# An antibody Fv against a short-chain-fatty-acid–CoA ligase

The target is *Escherichia coli* short-chain-fatty-acid–CoA ligase (acyl-CoA synthetase), possibly a single domain of it.

Target sequence: MEDILLQHPKIHDACVVAMSDERLGERSCAYVVLKAPHHSLSLEEVVAFFSRKRVAKYKYPEHIVVIEKLPRTTSGKIQKFLLRKDIMRRLTQDVCEEIE

Starting antibody Fv: VH: EVQLQQSGAELVKPGASVKISCKASGYTFTRHIMNWVKQSRGKSLEWIGYIKPGNGKTNYNQRFKGKATLTVDKSSSTAYIQLNSLTSEDSAVYYCARLIPDDYENSGYWGQGTSVTVSS VL: DIVMTQTTSSLSASLGDRVTISCRASQDVGQLLNWYQQKPDGTVKLLLYYADRLGSGVPSRFSGSGSGTDYSLTISNLEPEDIATYYCQQDFSTTLTFGGGTKLEIK

Computed backbone of the complex, before any changes:
């Protein structure tokens, strides 16, 4: 999923995290950093891109969050636990797009 | 189908102001940046600036700061450009446009253009 | 500002020809580059986006290529309706800029 996202012309960096939803079970969320800060990226746009690449639907991200930078250690490793905490906070505030 | 319908041609005197409208239809107005572009006779396209309709935030080409003011009316899905202190150099066709494509909609849409003539 | 240069301002070709229009950016624009067609009546249409993707309803005789600073638009099998001016435009920067345009005439 991350490798396909990085092929999108708008995407500079990406990380996918799994999250638990008490009502909906496990969901995938893609955190993306865009190449240009004035762009936006919708879930519909990502789905269209995955469809064009003929990606199997079970590999599609279910949520997209655009952020300014991914949290990394000084060695460059992505701190996925911070992203998992962030998406859980966002879900309690009713602020995520979903794929149907 | 996406449409950007602009207001009609303007003939104005130097020093006056003009306000051009661009009514959007066929898409969610607040999800896409609206751009304005100027083209003088026989010249290239010049980007004036954009507005984010969702929050009204603007970004202007430095050359048009003080000349152009971009606004939106979300309730009517209409973007506006106001041009102040007009001179003959402001005589041009003005376009509204979605210049940042959306792969979901295969989008890049332009209004039909609005001619502004400043007679001295 | 990112300067977009189309060194050829005017181009003349015959029906059925293959033509290539060049565009150079003053810095890497990450393939965030669009091509527009402006007909003589002033109407403007998106031809290509993200350097090489066809806009809606655009014939496959149009194609794009390039990366970094160097981009091109190719029209194969030139038809009479292709009489237009062609502009490149970058959307990498928050200050959007256009090339100077290349006017295509059919002799």
């Amino acid at each position: 999923m991350e490798d396909i996202l990085l092929q999108h012309p708008k995407i500079h960096d990406a990380c996918v995290v799994a999250m638990s939803d008490e009502r909906l079970g496990e969901r995938s969320c893609a955190y993306v950093v865009l190449k240009a800060p004035h762009h936006s990226l919708s879930l519909e746009e990502v789905v269209a891109f995955f469809s064009r690449k003929r990606v199997a639907k079970y590999k599609y991200p279910e949520h997209i969050v655009v952020i300014e930078k991914l949290p990394r250690t000084t060695s460059g490793k992505i701190q996925k636990f911070l992203l998992r905490k962030d998406i859980m906070r966002r879900l309690t505030q009713d602020v995520c797009e979903e794929i149907e | 189908e996406v449409q950007l319908q602009q207001s009609g041609a303007e003939l104005v005197k130097p020093g006056a102001s003009v306000k051009i409208s661009c009514k959007a239809s066929g898409y969610t107005f607040t999800r896409h940046i609206m751009n304005w572009v100027k083209q003088s006779r026989g010249k290239s396209l010049e980007w004036i600036g954009y507005i984010k309709p969702g929050n009204g935030k603007t970004n202007y080409n430095q050359r048009f700061k003080g000349k152009a003011t971009l606004t939106v009316d979300k309730s009517s899905s209409t973007a506006y450009i106001q041009l102040n202190s007009l001179t003959s150099e402001d005589s041009a066709v003005y376009y509204c446009a979605r210049l940042i494509p959306d792969d979901y909609e295969n989008s890049g849409y332009w209004g039909q253009g609005t001619s502004v003539t400043v007679s001295s | 500002d990112i300067v977009m240069t189309q060194t050829t301002s005017s181009l003349s070709a015959s029906l059925g020809d293959r033509v290539t229009i060049s565009c150079r950016a003053s810095q890497d624009v990450g393939q965030l580059l669009n091509w527009y067609q402006q007909k003589p009546d002033g109407t403007v249409k998106l031809l290509l986006y993200y350097a090489d993707r066809l806009g809606s309803g655009v014939p496959s005789r149009f194609s794009g290529s390039g990366s970094g600073t160097d981009y091109s638009l190719t029209i194969s099998n030139l038809e009479p309706e292709d009489i237009a001016t062609y502009y490149c435009q970058q959307d990498f920067s928050t200050t959007l800029t256009f090339g100077g345009g290349t006017k295509l005439e059919i002799k």

The site combines two loops, His8 to Lys10 and Lys35 to Ser42, with a helical face bearing Glu44, Glu45, Ala48, Phe49 and Arg52. Both antibody chains meet His38, while CDR-H3 and CDR-L2 reach the helix. Numbering is sequential along each chain, and residues without a heavy-chain or light-chain label are the target's.

All structures and binding effects here are model predictions, which experiments might contradict. Each design modifies the template, the best sequence so far, beginning with the starting Fv.

## The His38 loop and the helical face

What light-chain F92L and T94D do together is reduce predicted binding. In the template, the phenylalanine grazes Lys35, Ala36 and His38, and the threonine rests against Pro37 and His38. The design trades an aromatic ring for a smaller hydrocarbon and adds a charge, but it cannot be placed reliably, so neither effect can be traced.

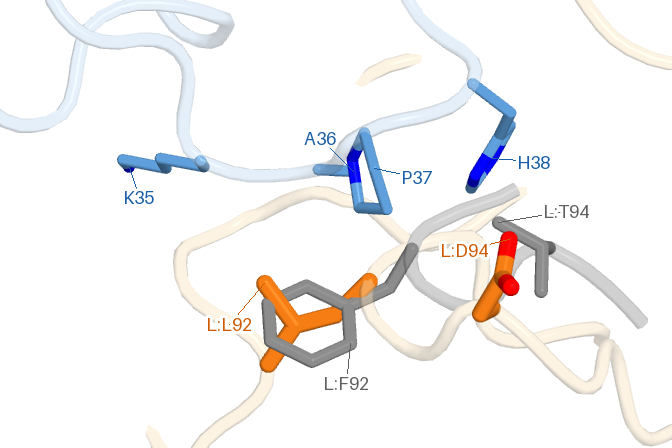
Light-chain F92L and T94D beside Lys35, Ala36, Pro37 and His38, with old side chains gray, new ones orange and target residues blue. Each close-up shows one of several predicted models, with close polar atoms joined by dashes; the text goes by what most predictions agree on, which may be fewer bonds.

Once heavy-chain D103S and light-chain S93N are introduced, the Fv becomes a weaker binder in the model. The aspartate forms a salt bridge with Arg52 and a backbone hydrogen bond to Glu45, whereas the original serine only brushes His38. Losing the charge pair is a plausible cost, although no dependable structure emerges to confirm it.

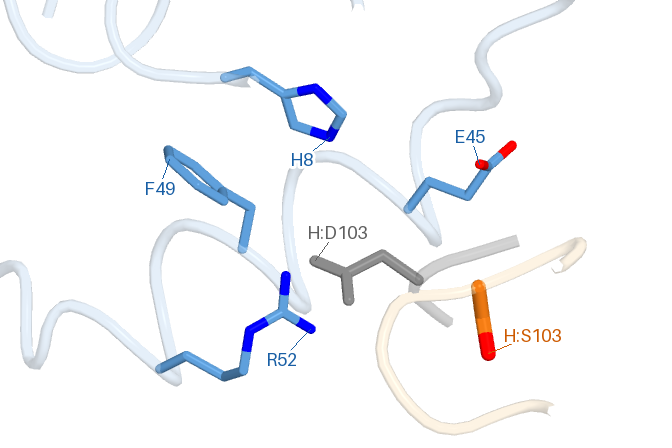
Heavy-chain D103S with His8, Glu45, Phe49 and Arg52.

The design with heavy-chain I33Y and P101E and light-chain R53Y and T94Y is predicted to underperform the template. Its binding geometry is unresolved. Two of the bulky tyrosines replace smaller residues beside His38, and the third replaces an arginine lying against Phe49 and Arg52. The glutamate removes a proline that may shape CDR-H3 for its backbone hydrogen bond to Lys10.

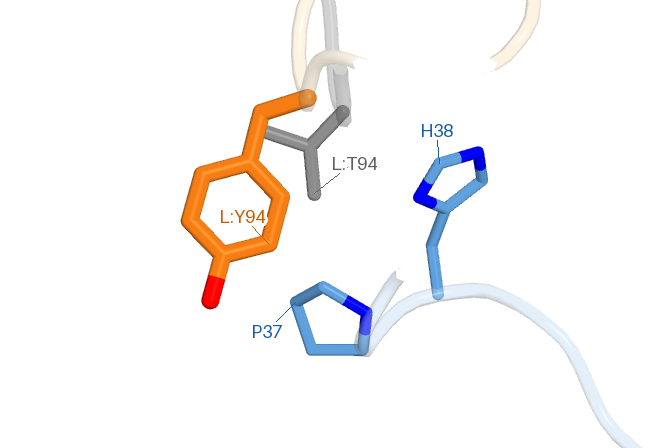
Light-chain T94Y, overlaid on the template's pose, near Pro37 and His38.

## The light chain across the two target loops

Light-chain L32F and L96Y lower the expected affinity. The first leucine nestles among Pro9, Lys35 and His39, and the second just reaches His38. Aromatic rings may be too large for these spaces, though the model offers no firm placement in which to check.

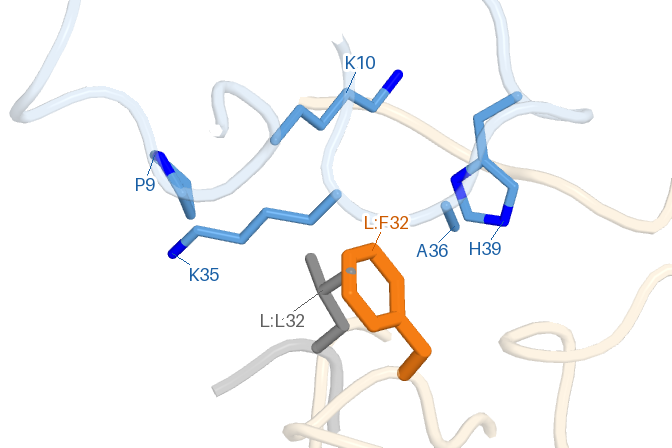
Light-chain L32F among Pro9, Lys10, Lys35, Ala36 and His39.

With light-chain D91S and S93L, the Fv becomes a weaker predicted binder. The aspartate hydrogen-bonds to His38 and His39 through backbone contacts, which need not depend on its charge. The other substitution puts a larger, nonpolar group beside His38. The resulting complex is too uncertain to show which matters.

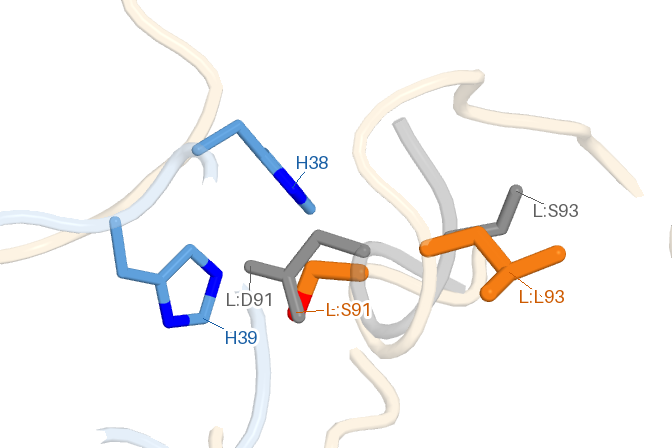
Light-chain D91S and S93L, overlaid on the template's pose, beside His38 and His39.

Combining heavy-chain I33L with light-chain G30A, L32F and Y50A gives computed binding below the template's, with no settled pose. The replaced tyrosine covers His8, Pro9 and Lys10 and hydrogen-bonds to Glu45, which alanine's methyl group could hardly reproduce. That is a likely loss, but the accompanying changes near His38, Lys35 and Pro9 may contribute.

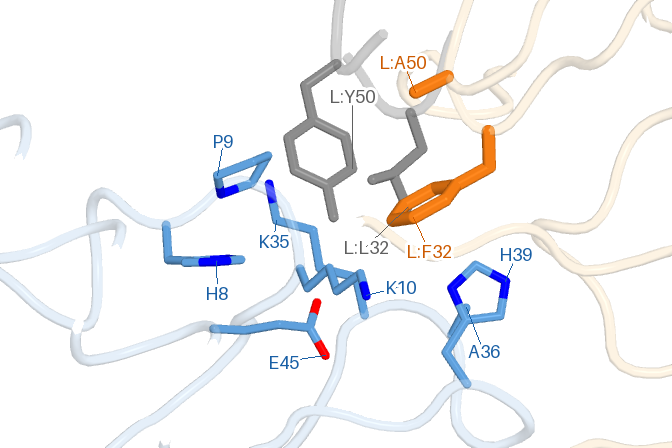
Light-chain L32F and Y50A with His8, Pro9, Lys10, Lys35, His39 and Glu45.

The effect of light-chain F92H and L96V is to reduce modelled binding. One makes a ring more polar and the other shortens a hydrocarbon side chain. Both original residues touch the His38 loop only lightly and the new arrangement is uncertain, so contacts do not explain the decline.

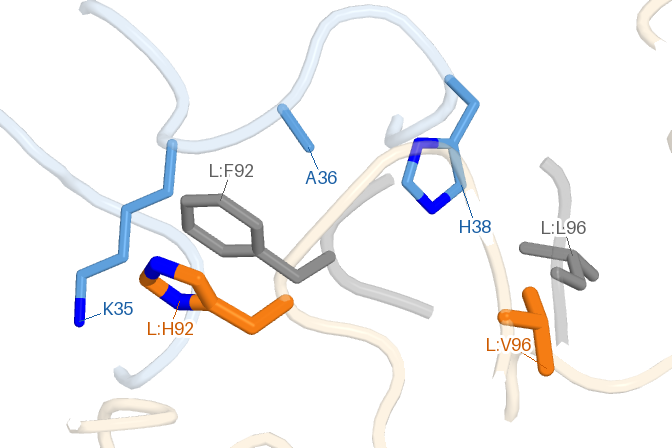
Light-chain F92H and L96V near Lys35, Ala36 and His38.

Once light-chain G30W and R53I are in place, the Fv is expected to bind more weakly. The glycine makes a backbone hydrogen bond to Lys35, and tryptophan may crowd that approach. Isoleucine removes a positive charge close to Arg52, but offers it no polar partner. Without a trustworthy pose, both readings remain tentative.

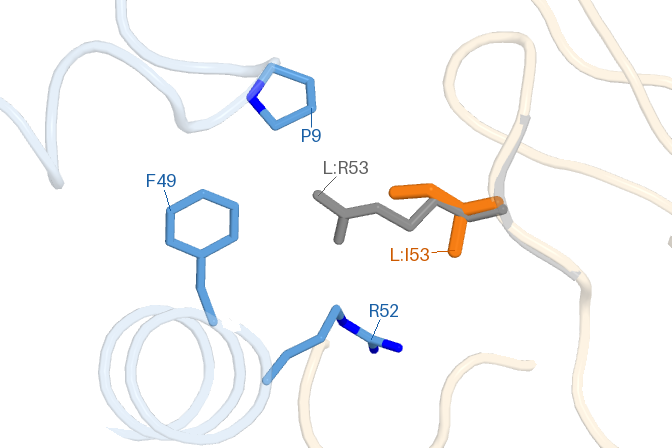
Light-chain R53I, overlaid on the template's pose, with Pro9, Phe49 and Arg52.

## Backbone contacts and packing around His38 and His39

The design carrying heavy-chain P101D and light-chain G30S, L32M and D91Y falls short of the template in predicted binding. Three of the replaced residues take part in backbone hydrogen bonds, to Lys10, Lys35 and the His38–His39 pair. Altered loop flexibility or added bulk could disturb these, but the model finds no convincing complex.

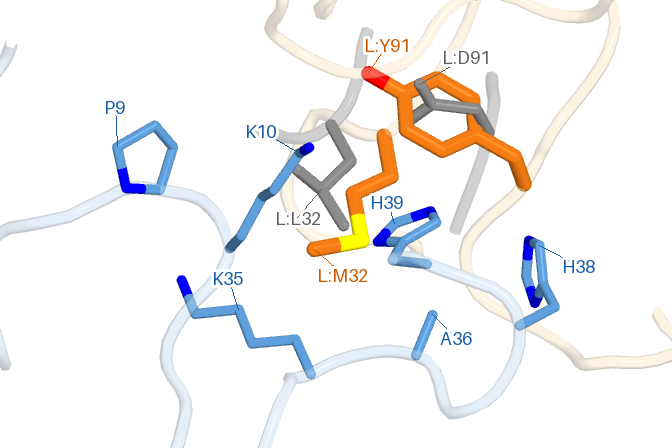
Light-chain L32M and D91Y with Pro9, Lys10, Lys35, His38 and His39.

Heavy-chain Y50N and I100L, together with light-chain Y49R and D91Q, reduce computed binding. The heavy-chain tyrosine and isoleucine both press on His38, and the aspartate bonds to it, so three of its neighbors change at once. The light-chain framework tyrosine has no persistent target contact. A disrupted histidine pocket is plausible, though the design's position is undetermined.

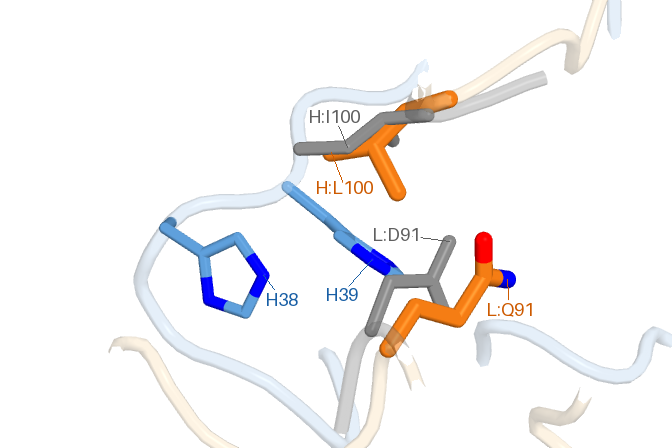
Light-chain D91Q and heavy-chain I100L, overlaid on the template's pose, beside His38 and His39.

Once light-chain D91S and F92L are introduced together, the Fv becomes a far tighter predicted binder, and this design becomes the template. The serine keeps the backbone hydrogen bonds to His38 and His39, so those bonds need no acidic side chain here. The leucine grazes the same residues as the phenylalanine did. Elsewhere, heavy-chain Asp103 gains packing against Ala48 and Phe49, while light-chain Arg53 comes near another positive charge, Lys53.

These modest shifts do not readily explain so large a gain, though smaller side chains may let CDR-L3 sit more comfortably. Each substitution has already appeared in a design predicted to be weaker, so its partners evidently matter.

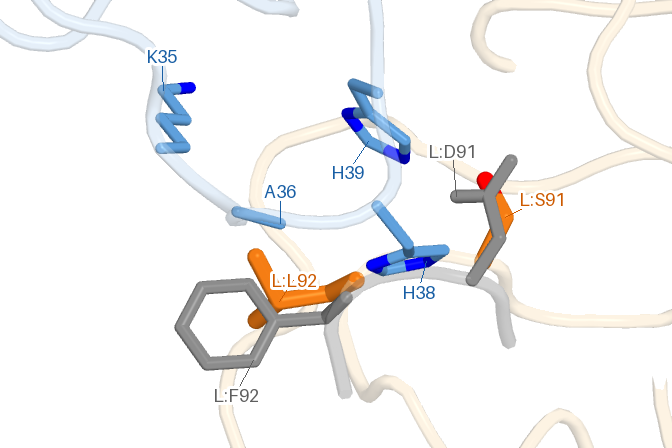
Light-chain D91S and F92L beside Lys35, Ala36, His38 and His39.

## CDR-L1 and its partners at the interface

The design with light-chain Q31P, L32P, S93N and T94P is predicted to underperform the new template by a wide margin. The glutamine has no lasting contact, but the leucine lies against Pro9 and His39, the serine now makes a backbone hydrogen bond to His38, and the threonine meets Pro37 and His38. Proline restricts the backbone and lacks an amide hydrogen, so three of them may distort these loops. No reliable pose is found.

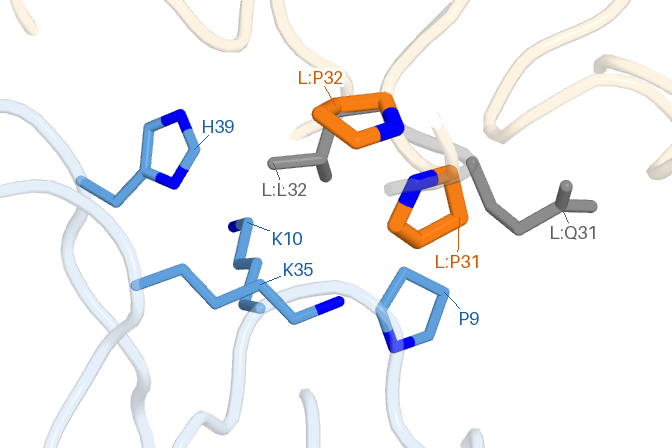
Light-chain L32P and Q31P, overlaid on the template's pose, near Pro9, Lys10, Lys35 and His39.

What heavy-chain I33L and D103F do alongside light-chain G30I and L32Y is sharply reduce predicted binding. Phenylalanine cannot keep the salt bridge to Arg52, isoleucine adds bulk at the backbone contact with Lys35, and tyrosine puts a ring beside Pro9 and His39. Any of these could be costly, and the unresolved complex cannot separate them.

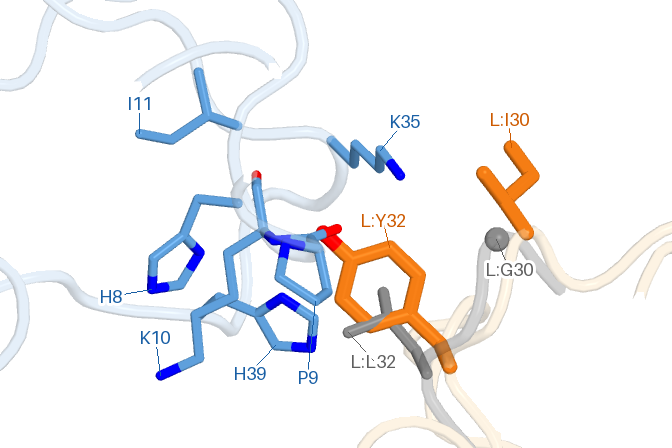
Light-chain L32Y and G30I with His8, Pro9, Lys10, Lys35 and His39.

With heavy-chain I33L and light-chain L32I, R53Q and T94D, the Fv becomes a tighter binder in the model, and all four pass into the template. Heavy-chain Leu33 packs against His38, which the isoleucine only skimmed. Light-chain Ile32 adds Lys10 to its contacts with Pro9 and His39. Light-chain Gln53 hydrogen-bonds to Arg52, replacing a like-charge encounter with Arg52 and Lys53. Light-chain Asp94 gives up Pro37 but gains a hydrogen bond to His38.

CDR-H3 adjusts as well. Heavy-chain Pro101 regains its backbone bond to Lys10 as heavy-chain Asp102 loses a salt bridge there, and heavy-chain Asp103 trades Ala48 and Phe49 for packing and a hydrogen bond with His8. Closer fit and less repulsion probably help, but credit belongs to the set, especially as heavy-chain I33L and light-chain T94D also occur in designs that fare worse.

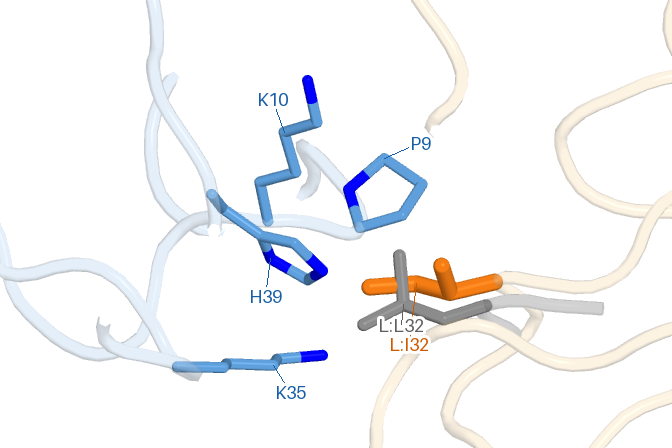
Light-chain L32I among Pro9, Lys10, Lys35 and His39.

## CDR-H3 and the light-chain loop contacts

The design with heavy-chain Y104L and light-chain G30R falls far below the template in expected affinity. The leucine still lies against Glu44 and Glu45, though with less surface to offer than tyrosine. The arginine packs against Lys35, which glycine only skirted, bringing two positive charges together. Repulsion and reduced packing may both outweigh a new backbone hydrogen bond from heavy-chain Asp103 to Glu45.

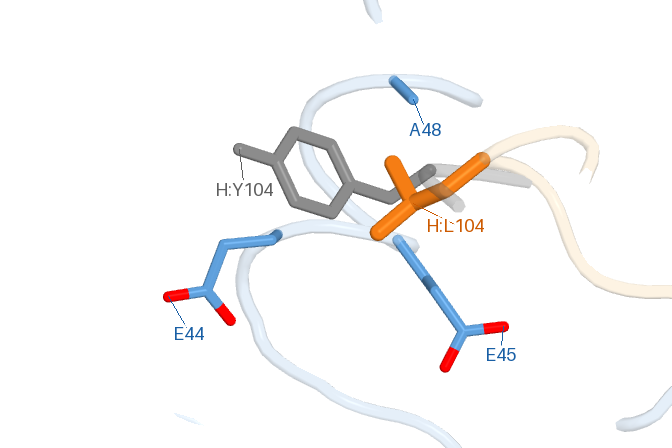
Heavy-chain Y104L against Glu44, Glu45 and Ala48.

Heavy-chain D102E and light-chain S91Y greatly reduce modelled binding and leave no credible pose. The aspartate already sits against the like-charged Glu45, and glutamate lengthens the side chain without removing that conflict. Tyrosine may crowd the backbone bonds that the serine makes with His38 and His39.

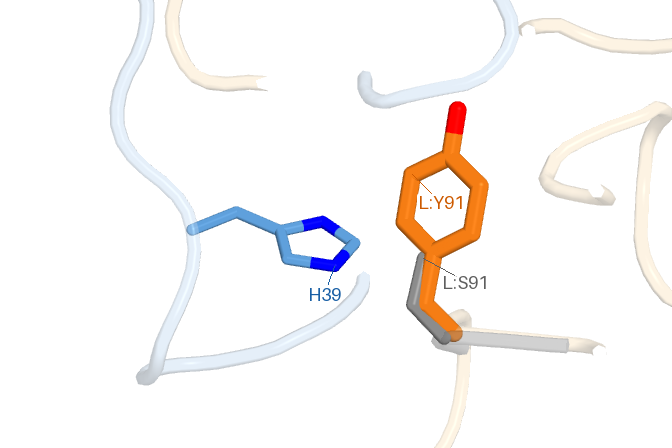
Light-chain S91Y beside His39.

## What the target asks of a binder

The best design carries heavy-chain I33L and light-chain L32I, R53Q, D91S, F92L and T94D. It is predicted to bind far better than the starting Fv, with a confidently modelled interface.

Final sequence: VH: EVQLQQSGAELVKPGASVKISCKASGYTFTRHLMNWVKQSRGKSLEWIGYIKPGNGKTNYNQRFKGKATLTVDKSSSTAYIQLNSLTSEDSAVYYCARLIPDDYENSGYWGQGTSVTVSS VL: DIVMTQTTSSLSASLGDRVTISCRASQDVGQILNWYQQKPDGTVKLLLYYADQLGSGVPSRFSGSGSGTDYSLTISNLEPEDIATYYCQQSLSDTLTFGGGTKLEIK

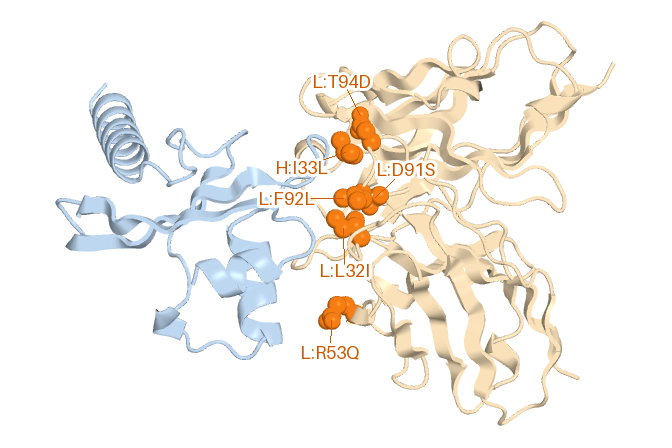
The final complex, with the target pale blue, the binder pale orange and side chains that differ from the start as orange spheres.

The predictions favor surrounding His38 with both packing and hydrogen bonds. Heavy-chain Leu33 and Tyr50 provide the packing, light-chain Ser91 and Ser93 make backbone bonds, and light-chain Asp94 adds a polar partner. A small side chain at light-chain position 91 does best when paired with leucine at 92, which rests on Lys35.

At the Pro9 loop, the favored residues are the branched, aliphatic light-chain Ile32, the aromatic light-chain Tyr50 and heavy-chain Pro101 with its backbone bond to Lys10. On the helix, heavy-chain Tyr104 covers Glu44 and Glu45, while Arg52 takes an acidic partner, heavy-chain Asp103, and a neutral polar one, light-chain Gln53.

The predictions disfavor designs with aromatic rings at light-chain positions 32 or 91, anything larger than glycine at light-chain position 30, added prolines in the light-chain loops, or loss of the acid facing Arg52. Positive charge beside Lys35 or Arg52 also looks best avoided. Because every design changes several residues, these preferences describe combinations more securely than single substitutions.